Student: The target is a bacterial ABM domain-containing protein, with this sequence: MIVRLWHGKTSTENAEAYMNYIMQTGVKDYRATPGNLNAQVWQKQEGDITHIWTVSWWVNIESIRAFAGKDYEKAKYYKEDKKYLLELEPTVQHYECFGEIR

The starting design is a minibinder of 94 residues: SLSEEEEYLIDMRESMERLTESSDDKDAILEIFRYGLLTFFERFVLPQGKPTPKQIKLLEKAVKEVEEDIKKIKGNGYEELYEKMKELLKRLLQ

Folding the sequences together gives this model.
């Protein structure tokens, strides 16, 4: 099982609007991809900046390629991400995941 | 105007197209396709017990459309992969 972890930062003022946007774009696409097991969004407000992570669980790397393409470590961005994100991190992290997830 | 079922199958096909452009591993492609069908069943079919005639037609169309995507895989044997995909759906519809 593989975890794909994407991180971004918004202004705290824009965090709610951005959360709604990613639920309809990236998170929706995670959940529609064959081999996706789950997807969550985590956030942490730190003053005027709010951190956002999308956390997704996958059966294997090939299922991530069904989402992200051959170069699956490259971050996938949607049309209006630039409007909200303070920076666009070029890559995402992947981890082997052990243990039961229900 | 699209139903959630139709939207899911469009998204699944786009994912399969992306997968077949990113991988030549026919066994992995078949396994990922199986997860796509199982997810459709869990979300849209199981709440009512069995697939409706509309759902069957949508699923049959989806399997037929993925043939175009698997033709792009390097090497021979896409025909055998397609036959396995059709058999998967047939068994799920039982």
């Amino acid at each position: 099982m593989i975890v794909r972890l994407w991180h971004g930062k918004t202004s705290t003022e824009n965090a709610e609007a951005y959360m709604n946007y990613i639920m309809q774009t990236g998170v929706k696409d995670y959940r529609a991809t064959p081999g996706n097991l789950n997807a969550q969004v985590w956030q942490k407000q730190e003053g005027d900046i709010t951190h956002i992570w999308t956390v997704s669980w996958w059966v294997n790397i090939e299922s991530i390629r069904a989402f992200a393409g051959k170069d699956y470590e490259k971050a996938k961005y949607y049309k209006e991400d630039k409007k909200y994100l303070l920076e666009l991190e070029p890559t995402v992290q992947h981890y082997e995941c052990f243990g039961e997830i229900r | 105007s699209l139903s959630e079922e139709e939207e899911y199958l469009i998204d699944m096909r786009e994912s399969m197209e992306r997968l077949t452009e990113s991988s030549d591993d026919k066994d992995a492609i078949l396994e990922i396709f199986r997860y796509g069908l199982l997810t459709f069943f869990e979300r849209f079919v199981l709440p009512q017990g069995k697939p409706t005639p509309k759902q069957i037609k949508l699923l049959e169309k989806a399997v037929k459309e993925v043939e175009e995507d698997i033709k792009k895989i390097k090497g021979n044997g896409y025909e055998e992969l397609y036959e396995k995909m059709k058999e998967l759906l047939k068994r799920l519809l039982q």

Where does it sit?

Tutor: Its first two helices cover a patch of target helices and loops, mainly Lys28 to Gly35 and Val59 to Lys70. The structures and the changes in binding all come from a computational assessment of predicted interfaces, not from measurement.

Student: Take the start as the baseline. With isoleucine in place of Ser15, how does binding compare?

Tutor: It is predicted to be far worse. Ser15, in the binder's first helix, rests against the target's Pro34 and Ala66, whereas the variant cannot be placed with confidence. A larger, branched side chain probably lacks room there.

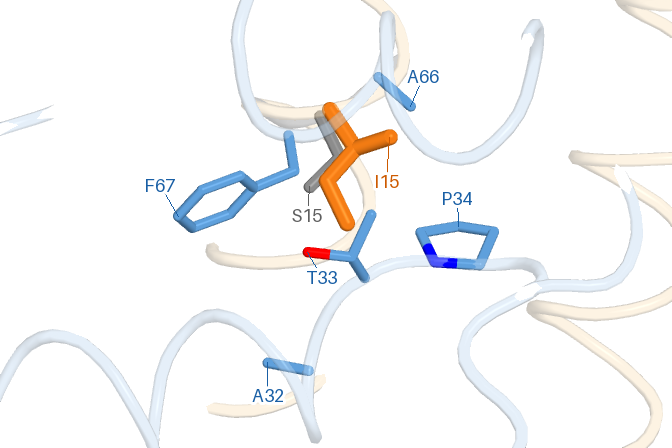
Isoleucine (orange) in place of Ser15 (gray), overlaid on the baseline pose, with target residues including Pro34 and Ala66 in blue. Dashes in these pictures mark polar contacts in a single prediction; the text goes by what most predictions agree on, which may be fewer bonds.

Student: Is binding stronger or weaker with leucine in place of Ile32?

Tutor: Much weaker, by prediction. Ile32, in the binder's second helix, nestles against the target's Pro34, Glu62 and Ser63. With leucine, no reliable arrangement emerges. Both are hydrophobic and equal in size, so the position of the branch seems to matter.

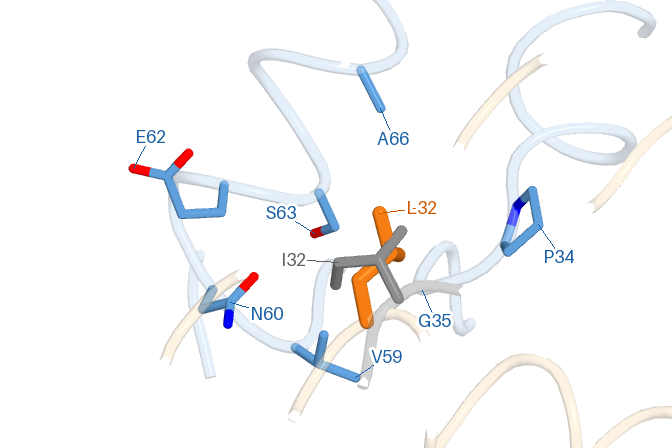
Leucine in place of Ile32, with the target's Pro34, Glu62 and Ser63.

Student: Is tyrosine in place of Ser15 beneficial, detrimental or neutral?

Tutor: Strongly detrimental to modelled binding. Serine's fit against the target's Pro34 and Ala66 gives way to an uncertain placement. Tyrosine also has a hydroxyl, but its ring is probably too bulky, like isoleucine's side chain.

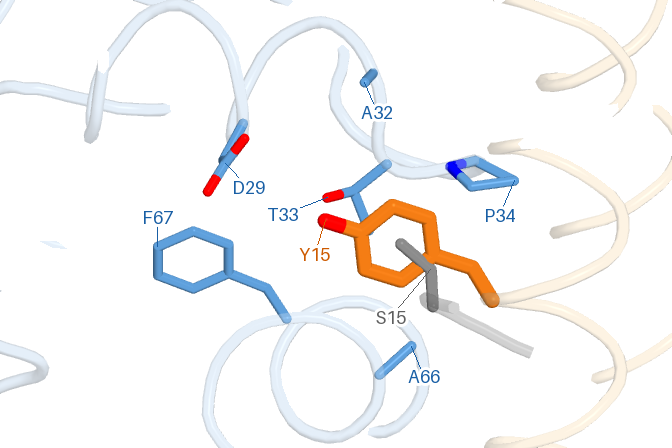
Tyrosine in place of Ser15, with the target's Pro34, Ala66 and Phe67.

Student: How does serine in place of Ile32 compare with the baseline?

Tutor: It is expected to bind far worse, and the complex is no longer well defined. A small polar group presumably cannot fill the space isoleucine occupies against the target's Pro34, Glu62 and Ser63.

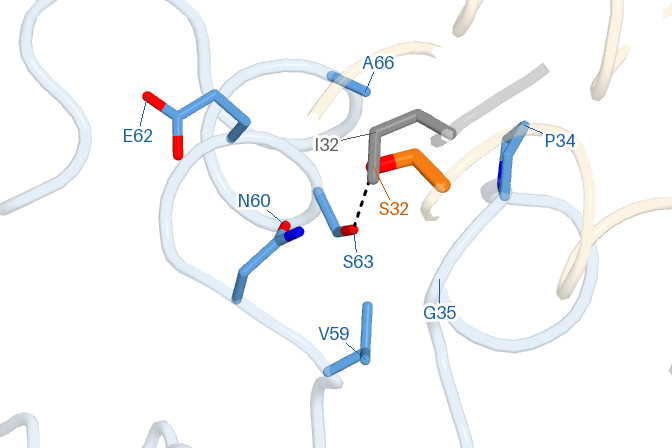
Serine in place of Ile32, near the target's Pro34, Glu62 and Ser63.

Student: Stronger or weaker with threonine in place of Ser23?

Tutor: Stronger in the prediction, and this variant becomes the baseline. Ser23, in a binder loop, hydrogen bonds to the target's Glu62, which threonine only grazes. Elsewhere, the binder's Glu31 gains a hydrogen bond to the target's Asn60, and the binder's Asp25 is no longer close to Glu62, another negative charge. The benefit may therefore be indirect.

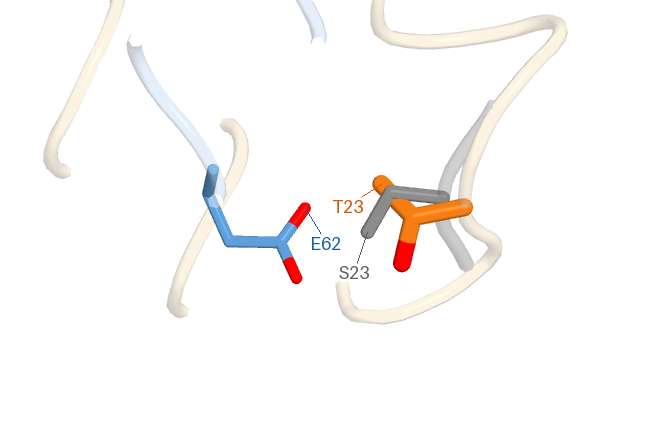
Threonine in place of Ser23, with the target's Glu62.

Student: Which label fits alanine in place of Ser22?

Tutor: Beneficial for computed binding, so it joins Thr23 in the baseline. At the end of the first helix, serine lies against the target's Arg65 and Lys70 and hydrogen bonds to the Lys70 backbone. Alanine keeps the packing without the bond. The contacts don't explain the gain, though alanine's greater preference for helices might.

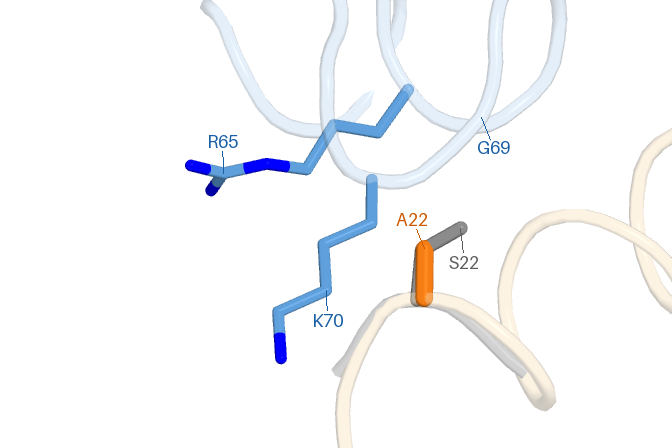
Alanine in place of Ser22, with the target's Arg65, Gly69 and Lys70.

Student: How does the binder fare with asparagine in place of Gly36?

Tutor: Its predicted binding is far worse. Gly36, in the second helix, just brushes the target's Pro34, and the variant has no dependable placement. Glycine lacks a side chain, which may be what lets the helix come so close.

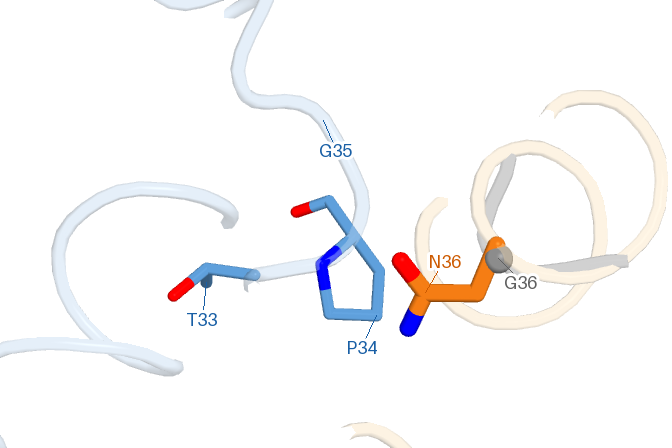
Asparagine in place of Gly36, overlaid on the baseline pose, with the target's Thr33, Pro34 and Gly35.

Student: Does isoleucine in place of Tyr8 strengthen or weaken binding?

Tutor: It weakens modelled binding greatly. Tyr8, in the first helix, leans on the target's Ala32, and with isoleucine the binder's position becomes uncertain. The shorter, branched side chain may not reach the surface that the flat ring covers.

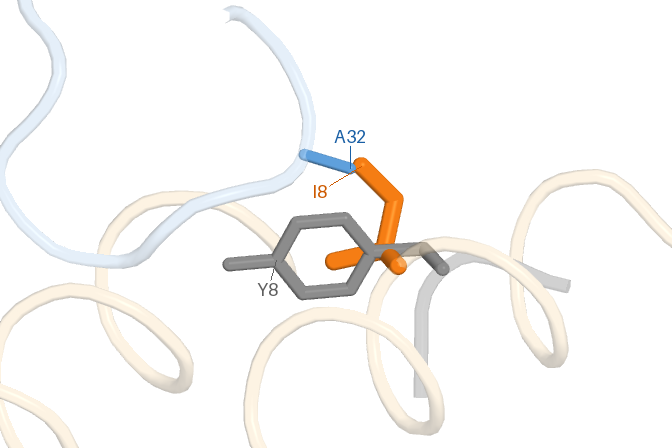
Isoleucine in place of Tyr8, overlaid on the baseline pose, with the target's Ala32.

Student: How would you label tryptophan in place of Met12?

Tutor: Strongly detrimental, as predicted here. Both side chains reach from the first helix to the target's Pro34, and the binder's Tyr35 even gains contact with that proline. These contacts don't account for the loss. Perhaps a rigid double ring fits less comfortably than flexible methionine.

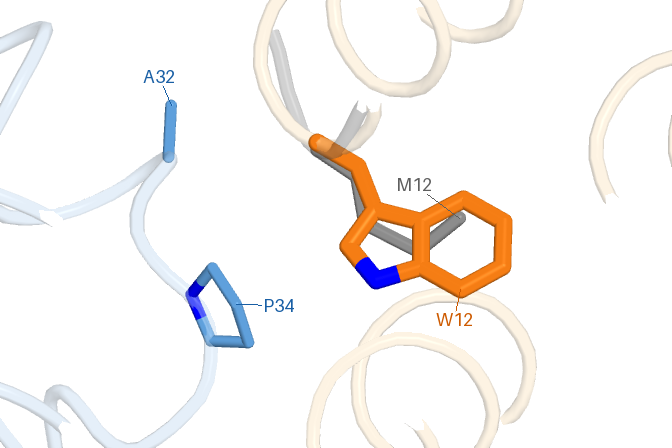
Tryptophan in place of Met12, with the target's Ala32 and Pro34.

Student: Against the baseline, how does alanine in place of Ile32 do?

Tutor: It is computed to bind far worse, with no trustworthy pose. Alanine suits a helix, but its methyl group is probably too small to replace isoleucine against the target's Pro34, Glu62 and Ser63.

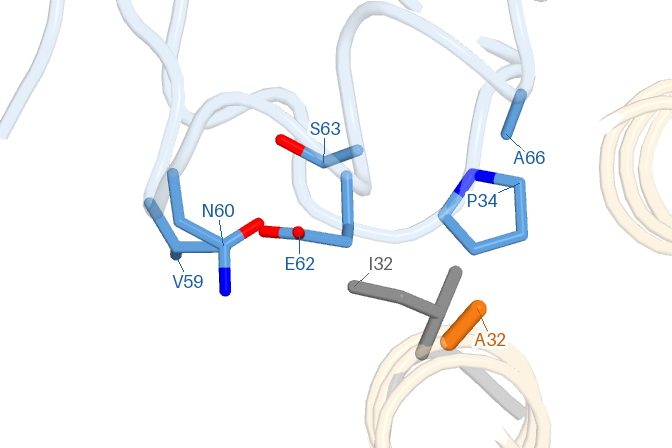
Alanine in place of Ile32, overlaid on the baseline pose, with the target's Pro34, Glu62 and Ser63.

Student: Which word suits serine in place of Asp11, stronger or weaker?

Tutor: Stronger, by prediction, and the replacement is carried forward. Asp11, in the first helix, touches the target's Ala32 but brings a negative charge near the target's Asp29. Serine removes that charge and hydrogen bonds to the Ala32 backbone. Either effect could help.

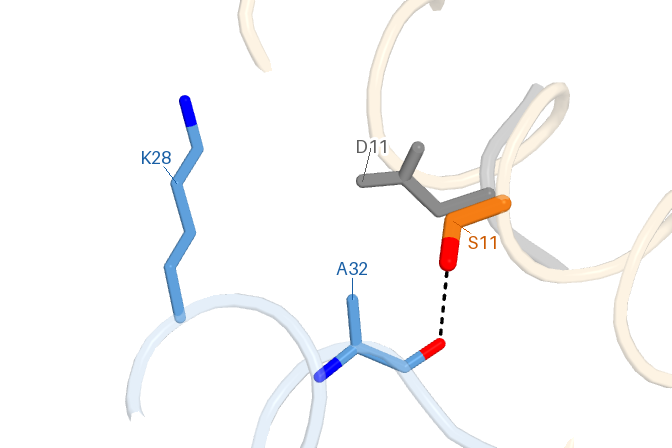
Serine in place of Asp11, with the target's Lys28 and Ala32.

Student: Beneficial, detrimental or neutral for histidine in place of Ala28?

Tutor: Highly detrimental to expected binding. Either residue, in the second helix, sits against the target's Glu62, and the binder's Arg43 now also presses on the target's Arg31. Crowding by the ring is plausible, but the contacts leave the cause unclear.

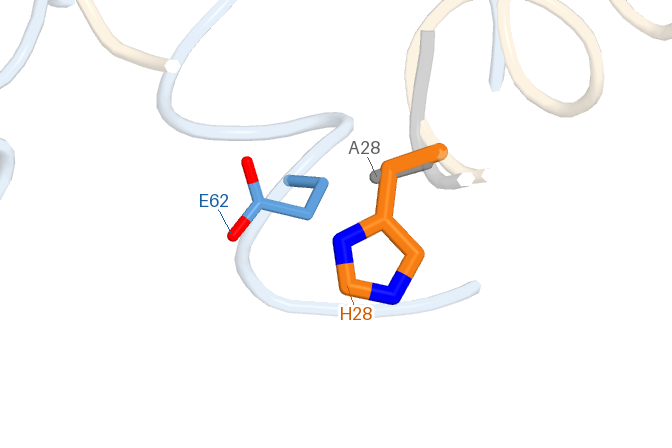
Histidine in place of Ala28, with the target's Glu62.

Student: With threonine in place of Ser3, how does binding compare?

Tutor: It is predicted to be comparable, so the baseline stays. This position lies in a loop at the start of the binder, where neither residue makes lasting contact with the target.

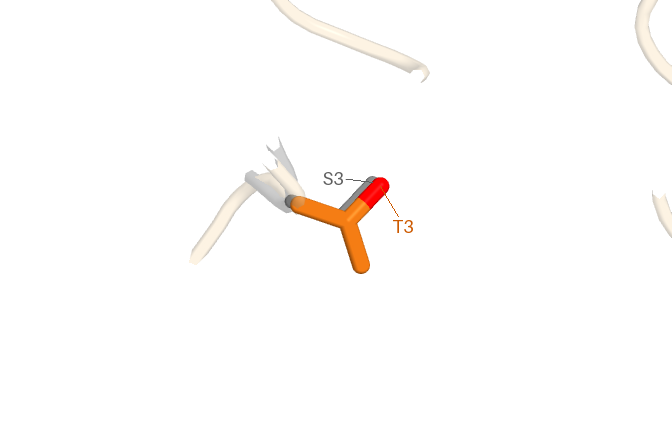
Threonine in place of Ser3, with no target residue near enough to show.

Student: Is the variant with histidine in place of Arg18 stronger or weaker?

Tutor: Much weaker in computed binding. From the first helix, Arg18 hydrogen bonds to the backbone of the target's Ala66 and Phe67, despite the target's positive Lys76 nearby. Histidine merely rests on Ala66, and the binder's Ser11 also loses its bond to the target's Ala32. Arginine's reach and hydrogen bonding seem to outweigh any repulsion.

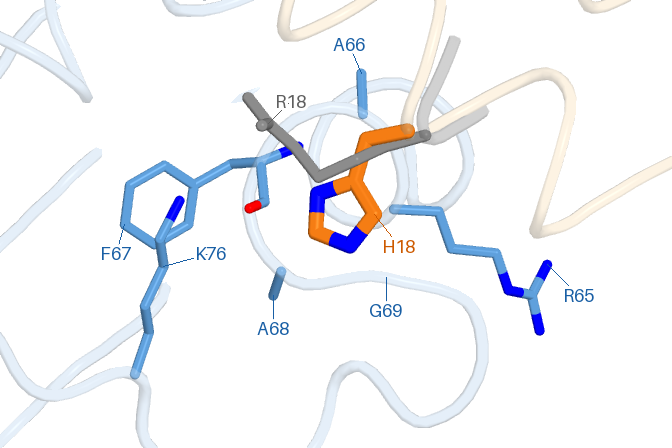
Histidine in place of Arg18, with the target's Ala66, Phe67 and Lys76.

Student: What label goes with valine in place of Ile32?

Tutor: Detrimental in the prediction, though less severely than leucine, serine or alanine. Valine still meets the target's Pro34, Glu62 and Ser63, but the binder's Glu31 loses its hydrogen bond to the target's Asn60. Valine branches next to the backbone as isoleucine does, which may preserve the fit, while being a carbon shorter may loosen it.

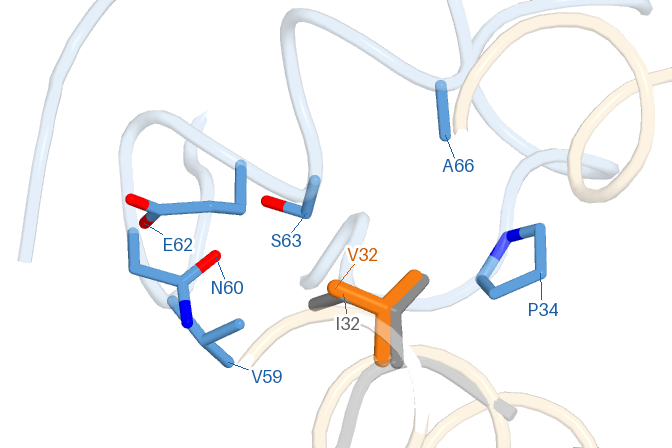
Valine in place of Ile32, with the target's Pro34, Asn60, Glu62 and Ser63.

Student: How does serine in place of Ala22 compare with the baseline?

Tutor: It is modelled to bind worse, so alanine stays. This reversal restores the hydrogen bond to the backbone of the target's Lys70 and keeps the packing there and on the target's Arg65. Again, helix preference may count for more than that bond.

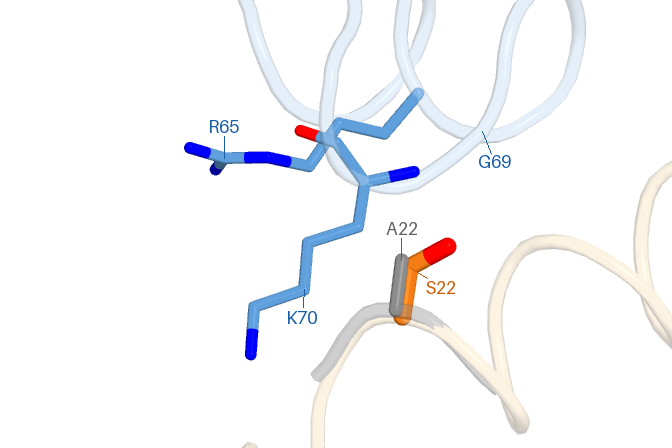
Serine in place of Ala22, with the target's Arg65, Gly69 and Lys70.

Student: Which design ranks best overall?

Tutor: The one carrying Ser11, Ala22 and Thr23. It has a confidently modelled interface and is predicted to bind far better than the start. Its sequence is: SLSEEEEYLISMRESMERLTEATDDKDAILEIFRYGLLTFFERFVLPQGKPTPKQIKLLEKAVKEVEEDIKKIKGNGYEELYEKMKELLKRLLQ

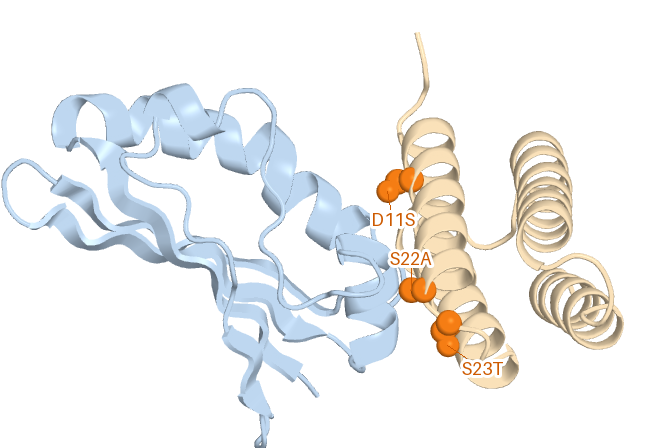
The whole final complex, with the target pale blue, the binder pale orange and the side chains that differ from the start as orange spheres.

Student: So what does this target want from a binder?

Tutor: The predictions favor a close fit around the target's Pro34 and the helix bearing its Glu62 and Ala66. On the binder, that means isoleucine at 32, flexible methionine at 12, and small residues at Ser15, Ala28 and Gly36. Tyr8 supplies a ring against the target's Ala32, and Arg18 reaches the target's backbone.

Around these, they favor uncharged serine at binder position 11, alanine at 22 and threonine at 23, with the binder's Glu31 hydrogen bonding to the target's Asn60. The final interface also includes packing by the binder's Leu19 and Tyr35, a salt bridge from its Glu7 to the target's Lys28, and a hydrogen bond from its Arg43 to the backbone of the target's Arg31, although no variant tests those positions.

The predictions argue against bulky side chains at binder positions 15, 28 and 36, tryptophan at 12, a smaller or differently branched residue at 32, shorter ones at 8 and 18, and negative charge beside the target's Asp29.